Side-chain replacements in a nanobody against NTF2-related export protein

The target is NTF2-related export protein: MATVDFRTHVDQSCRYSEEFVNIYYDCMDKKRRNLTRLYLDKATLVWNGNAVSGQEALGEFFESLPSSDKFERSTYSFSEQATQGQTTLLVITGGTVKFEGNKQRFFNQNFLLTAQATPNNDQPVWKIASDCFRFQDWNS

The starting nanobody, numbered sequentially along its chain, is: QVQLVESGGGLVQPGGSLRLSCAASGFTFSTSNMNWVRQPPGKGLEWVSGIYGGLRITVYADSVEGRFTIIRDNDKKMVYLQMTSLKTEDTAVYYCAKDKGEIFSTDVEELQHEGQGTQVTVSS

Modelled complex:
Amino acid sequence: MATVDFRTHVDQSCRYSEEFVNIYYDCMDKKRRNLTRLYLDKATLVWNGNAVSGQEALGEFFESLPSSDKFERSTYSFSEQATQGQTTLLVITGGTVKFEGNKQRFFNQNFLLTAQATPNNDQPVWKIASDCFRFQDWNS
Amino acid sequence: QVQLVESGGGLVQPGGSLRLSCAASGFTFSTSNMNWVRQPPGKGLEWVSGIYGGLRITVYADSVEGRFTIIRDNDKKMVYLQMTSLKTEDTAVYYCAKDKGEIFSTDVEELQHEGQGTQVTVSS
Repeated sequence: MATVDFRTHVDQSCRYSEEFVNIYYDCMDKKRRNLTRLYLDKATLVWNGNAVSGQEALGEFFESLPSSDKFERSTYSFSEQATQGQTTLLVITGGTVKFEGNKQRFFNQNFLLTAQATPNNDQPVWKIASDCFRFQDWNS
Repeated sequence: QVQLVESGGGLVQPGGSLRLSCAASGFTFSTSNMNWVRQPPGKGLEWVSGIYGGLRITVYADSVEGRFTIIRDNDKKMVYLQMTSLKTEDTAVYYCAKDKGEIFSTDVEELQHEGQGTQVTVSS
């Protein structure tokens, strides 16, 4: 029986993480209303310590944010498989962002993605289960 | 050489449904972002929906959200667009498109469409 070797698994996790980051921040900048579709119905976002939970609250929150400009971003990922047959992917990002009307700030954001089975497709769809965003204070 | 062949269009009444198909070849399909774009009569191309190759994340234009569903089948190298609650405004030639680069984009200038498209006409 053939299985995916370690090197191939690591390569896929890196590729998936980069794809996700590109999709997420493109939506943040250009198609903001699509962001909530990336989240599970009961997903949680912690934005600078403030919890936002559920599709309606997430939609209202994202619509309340000013427009954003993409700046330099870095992506790192870790593949983590949860028990009970659920596959997860941890995606860690950092960089800078400028929301319209605000100064540029550094940020860090962590996403926990999970693969969701679909009855229409047989292959899973990945969605955000939890999200933690922080502006970073730099003293230097 | 990238080849994208669309089918499944037709004439339908408002409120009706259609499912468009796109057969893809000539590139690594499983890792490519796939999209539907459309050209209404006398207008330019507009982006409709996209699906990411690896994570299967789906995104939709505001005008079709809740009514259209984009689906991919990596084994068969197919992309589908399930359309429901069709409106006369959905009348257009629909094209299947792949991202030109590896970076996801909803801008039609960043997409490569090669097929002849499939006509969808929604009228009474």

All structures and outcomes here are computed predictions, and no binding has been measured.

1. The first design makes the replacement T106S in the binder, where threonine rests against target K31. Predicted affinity for the T106S variant goes up, and it becomes the best design so far. Serine hydrogen-bonds to target D26 and K31, and binder I103 gains a contact with target N22. Shedding the threonine methyl may let the loop settle more easily against this polar patch.

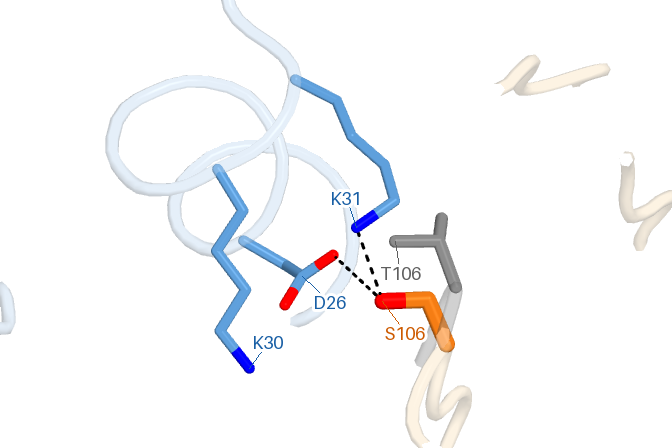
T106S is shown with the old side chain in gray, the new one in orange, and target D26, K30 and K31 in blue. Each close-up shows one of several predicted models, with close polar atoms joined by dashes; the description keeps to bonds found in a majority of the models.

2. S106G removes the serine side chain, at the position now hydrogen-bonded to target D26 and K31. What happens to modelled binding with S106G is that it stays put, so serine is kept. Glycine only grazes target K31, and a few contacts shift elsewhere. This suggests that small size matters more here than the hydrogen bonds do.

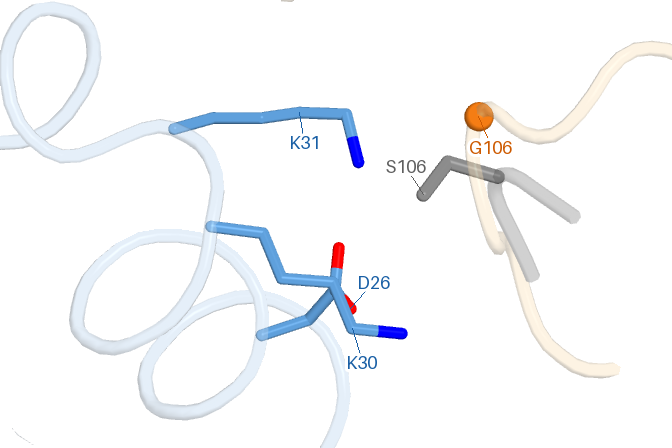
S106G is shown beside target D26, K30 and K31.

3. Y52W+L55I changes two binder residues. Y52 lies against target E19 and I23, while L55 contacts target Y16, E19, F20 and W126 and shares a backbone hydrogen bond with W126. The affinity prediction for Y52W+L55I is a large decline from the best design so far, and both replacements are dropped. The binder can no longer be placed reliably. The bulkier ring, the earlier branch of isoleucine, or both may spoil the fit.

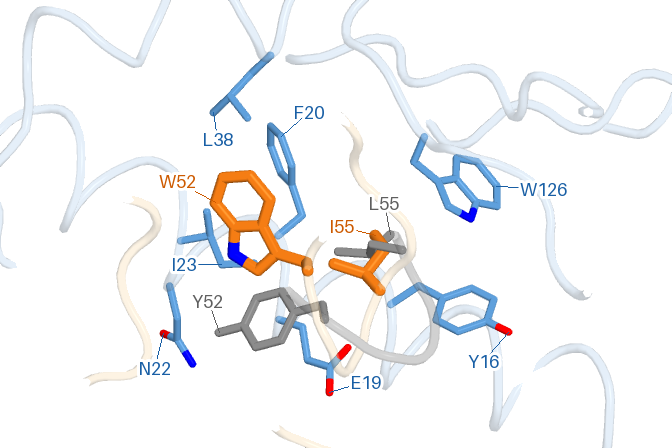
Y52W+L55I is shown among target residues including Y16, E19, F20, I23 and W126.

4. G54I+L55R replaces the same leucine and the preceding glycine, which only brushes target Y16, Q123, P124 and W126. Carrying G54I+L55R, the binder is predicted to bind far worse than the best design so far, and neither is kept. Its position on the target is uncertain. Lost backbone freedom and a charge among aromatic rings are both plausible causes, which this design cannot separate.

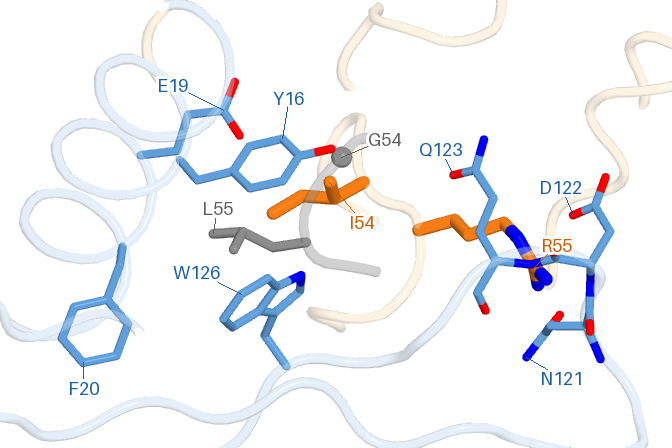
G54I+L55R is laid onto the earlier design's pose, near target Y16, E19, F20, Q123 and W126.

5. L55V alone shortens the side chain that meets target Y16, E19, F20 and W126. Within the binder, the L55V change greatly decreases predicted affinity, so leucine stays. No dependable arrangement of the complex emerges. Being hydrophobic is apparently not enough: valine branches next to the backbone and probably lacks the reach to fill the space among the rings.

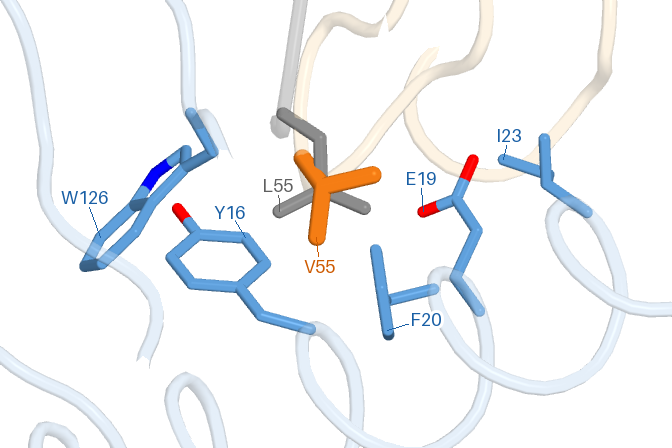
L55V is shown with target Y16, E19, F20, I23 and W126.

6. T58H replaces a threonine that makes only glancing contact with target N34. For the T58H variant, we'd expect binding to be weaker than that of the best design so far, and threonine is retained. The variant has no trustworthy placement, and the sparse contacts of the old residue do not explain the loss.

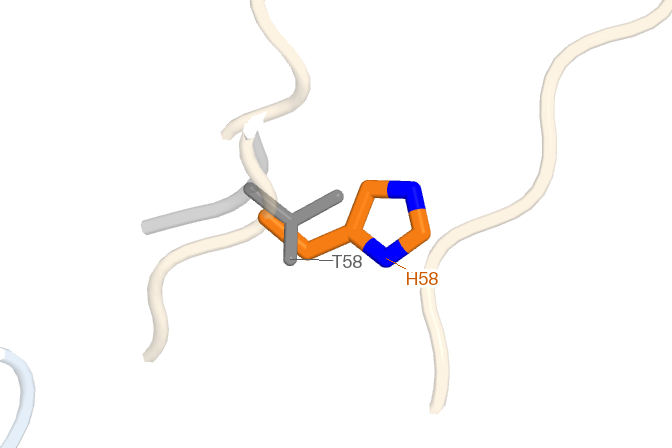
T58H is shown with no target residue near enough to be drawn.

7. N33R+R56Q alters binder N33, which scarcely reaches target E19, and binder R56, which forms a salt bridge with target D122, hydrogen-bonds to Q123 and lies along Q123 and V125. Predicted affinity for this variant stays about the same, and it is not carried forward. Binder R33 remains marginal, while Q56 keeps the contacts with target Q123 and V125. The salt bridge goes, as does the contact of binder I103 with target N22. Neither seems essential, unless the two replacements offset each other.

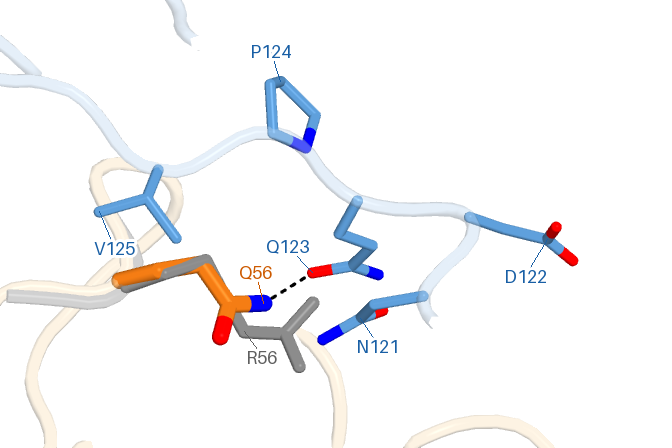
R56Q is shown along the target stretch from N121 to V125.

8. I57S puts a small polar residue where isoleucine leans on target I23. What happens to computed binding with I57S is that it goes down, so isoleucine remains. The modelled complex is too uncertain to supply new contacts. A likely reason for the loss is that serine cannot cover the nonpolar surface of the target helix as isoleucine does.

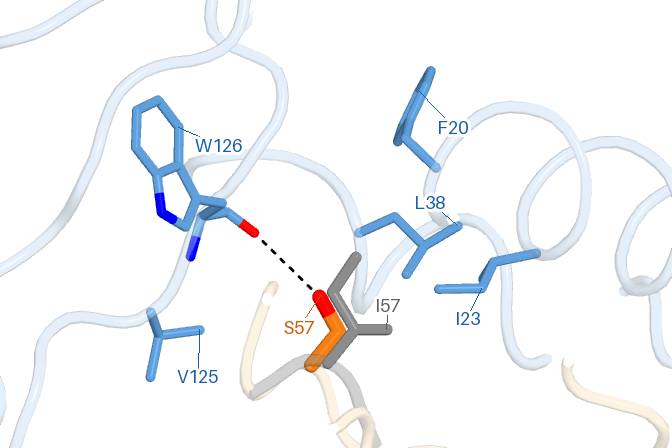
I57S is shown with target F20, I23, L38, V125 and W126.

9. L55R now appears by itself, replacing the leucine that sits against target Y16, E19, F20 and W126. The affinity prediction for L55R is a steep decline from the best design so far, and it is discarded. No reliable binding geometry is found. Arginine is presumably too long and too costly to strip of water at this largely aromatic site. It could account for the loss in design 4, leaving the effect of G54I unknown.

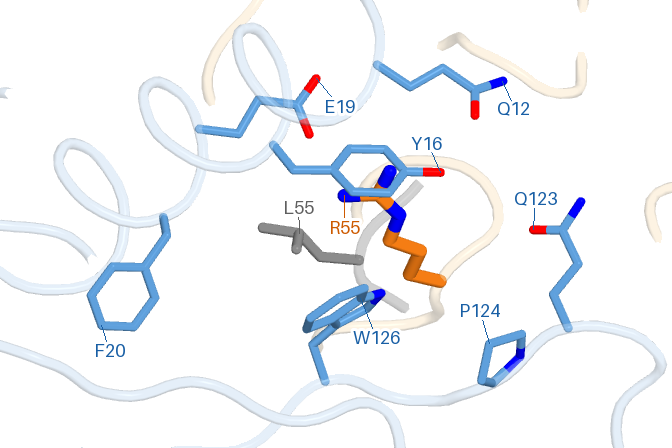
L55R is superimposed on the earlier design's pose, near target Y16, E19, F20 and W126.

10. V59Y+D107Q replaces a valine touching target C27 and N34 and an aspartate that forms a salt bridge with target K30. Carrying V59Y+D107Q, the binder is expected to bind much worse than the best design so far, so both are set aside. New contacts cannot be assigned with confidence. Tyrosine may crowd a site suited to valine, and glutamine gives up the charge pairing, but their shares of the loss are unknown.

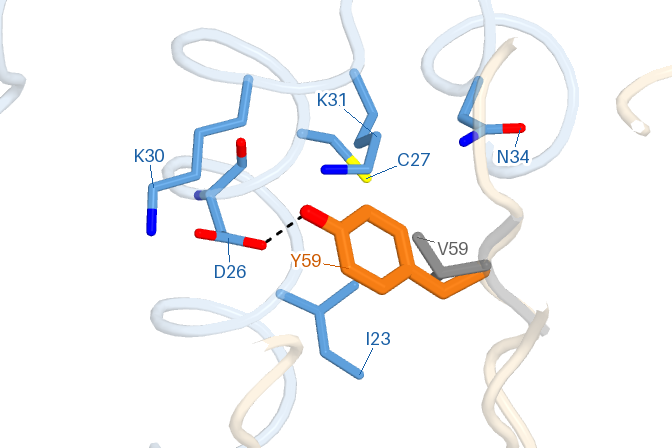
V59Y is shown among target residues including C27, K30, K31 and N34.

11. L55D brings a carboxylate to the position where leucine meets target Y16, E19, F20 and W126. Within the binder, the L55D change sharply decreases modelled affinity, and leucine again stays. The prediction does not settle on a credible complex. Aspartate branches much as leucine does, so the likely trouble is burying a negative charge among aromatic rings and beside target E19.

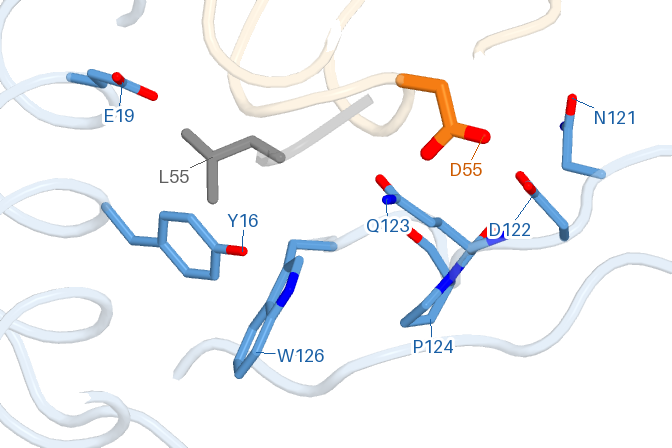
L55D is laid onto the earlier design's pose, near target Y16, E19, Q123 and W126.

12. Y52N puts a small amide in place of the ring that lies against target E19 and I23. For the Y52N variant, we'd expect binding to be far stronger, and T106S+Y52N becomes the best design so far. Asparagine still touches target I23 and now hydrogen-bonds to E19. Binder N74 gains a hydrogen bond to target Q123, while binder R56 loses its salt bridge with target D122. A compact hydrogen-bond donor probably suits the glutamate better than a bulky ring does.

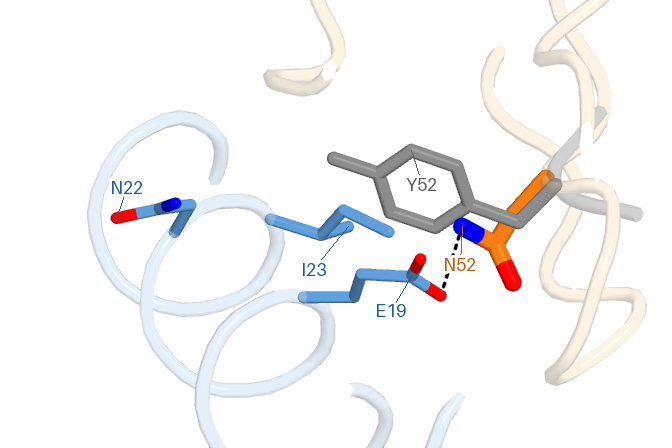
Y52N is shown with target E19, N22 and I23.

13. L55Y+S106G replaces the leucine against target Y16, E19, F20 and W126, along with the serine hydrogen-bonded to target K31. Predicted affinity for this variant goes down steeply, and neither replacement is kept. Tyrosine retains the aromatic contacts and the backbone hydrogen bond, leaves target E19, and reaches target L89 and S17, hydrogen-bonding to the latter. Glycine hardly meets target K31. Because S106G alone is neutral in an earlier background, tyrosine is the likelier cause. Its added contacts do not explain the loss, though the ring may be too large to fit comfortably.

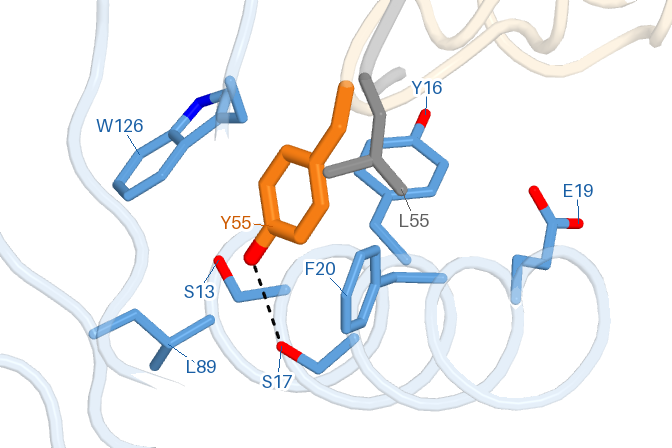
L55Y is shown among target residues including Y16, S17, F20, L89 and W126.

14. G54R+S106T replaces a glycine that skims target Y16, E19 and W126, and restores threonine where serine hydrogen-bonds to target K31. What happens to predicted binding with G54R+S106T is that it goes up, and both join Y52N in the best design so far. Arginine lies along target R15, Y16 and E19 and forms a salt bridge with E19, despite the nearby positive charge of R15. Threonine rests on target K31, and binder D107 regains its salt bridge with target K30. Either charge pair could help, and neither replacement can be credited alone.

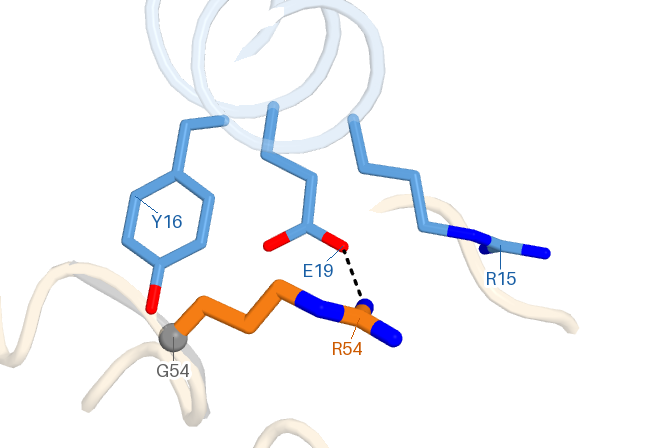
G54R is shown beside target R15, Y16 and E19.

15. R54K exchanges the arginine spanning target R15, Y16 and E19 for another positive residue. The affinity prediction for R54K is a decline from the best design so far, so arginine stays. Lysine keeps the salt bridge with target E19 and the contact with Y16, but no longer touches R15. Binder T106 gains a hydrogen bond to target K31, while binder R56, I103 and D107 lose, respectively, a hydrogen bond to target Q123, a contact with N22 and a salt bridge with K30. Charge alone seems insufficient, and arginine's broad, flat end may seat the binder better.

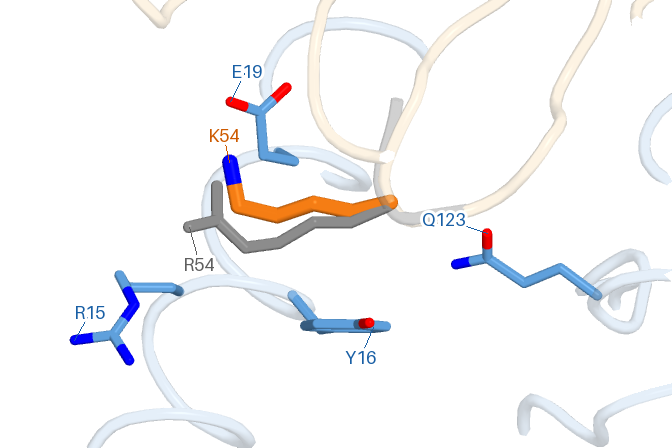
R54K is shown with target R15, Y16, E19 and Q123.

The best design overall is design 14, which differs from the start by Y52N+G54R. It is predicted to bind far better than the start, with a confidently modelled interface. Its sequence is: QVQLVESGGGLVQPGGSLRLSCAASGFTFSTSNMNWVRQPPGKGLEWVSGINGRLRITVYADSVEGRFTIIRDNDKKMVYLQMTSLKTEDTAVYYCAKDKGEIFSTDVEELQHEGQGTQVTVSS

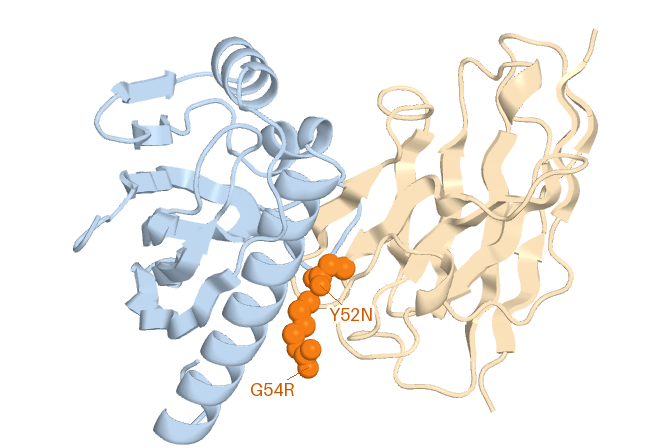
The whole final complex shows the target in pale blue and the binder in pale orange, with the Y52N and G54R side chains as orange spheres.

Against this target, the predictions favor an interface built around binder L55, set among target Y16, F20 and W126 and paired with the backbone of W126. Around it they favor a small hydrogen-bond donor, N52, and arginine over lysine at 54, both engaging target E19, with nonpolar I57 covering target I23. Binder V59 near target C27 and D107 opposite target K30 are best retained, although they are only changed together, and T58 is preferred to histidine. Binder positions 33, 56 and 106 appear more tolerant, with serine preferred to threonine at 106 when compared alone. The main things to avoid are a shorter or charged side chain at 55, probably an aromatic one there too, a bulky ring at 52, and a small polar residue at 57.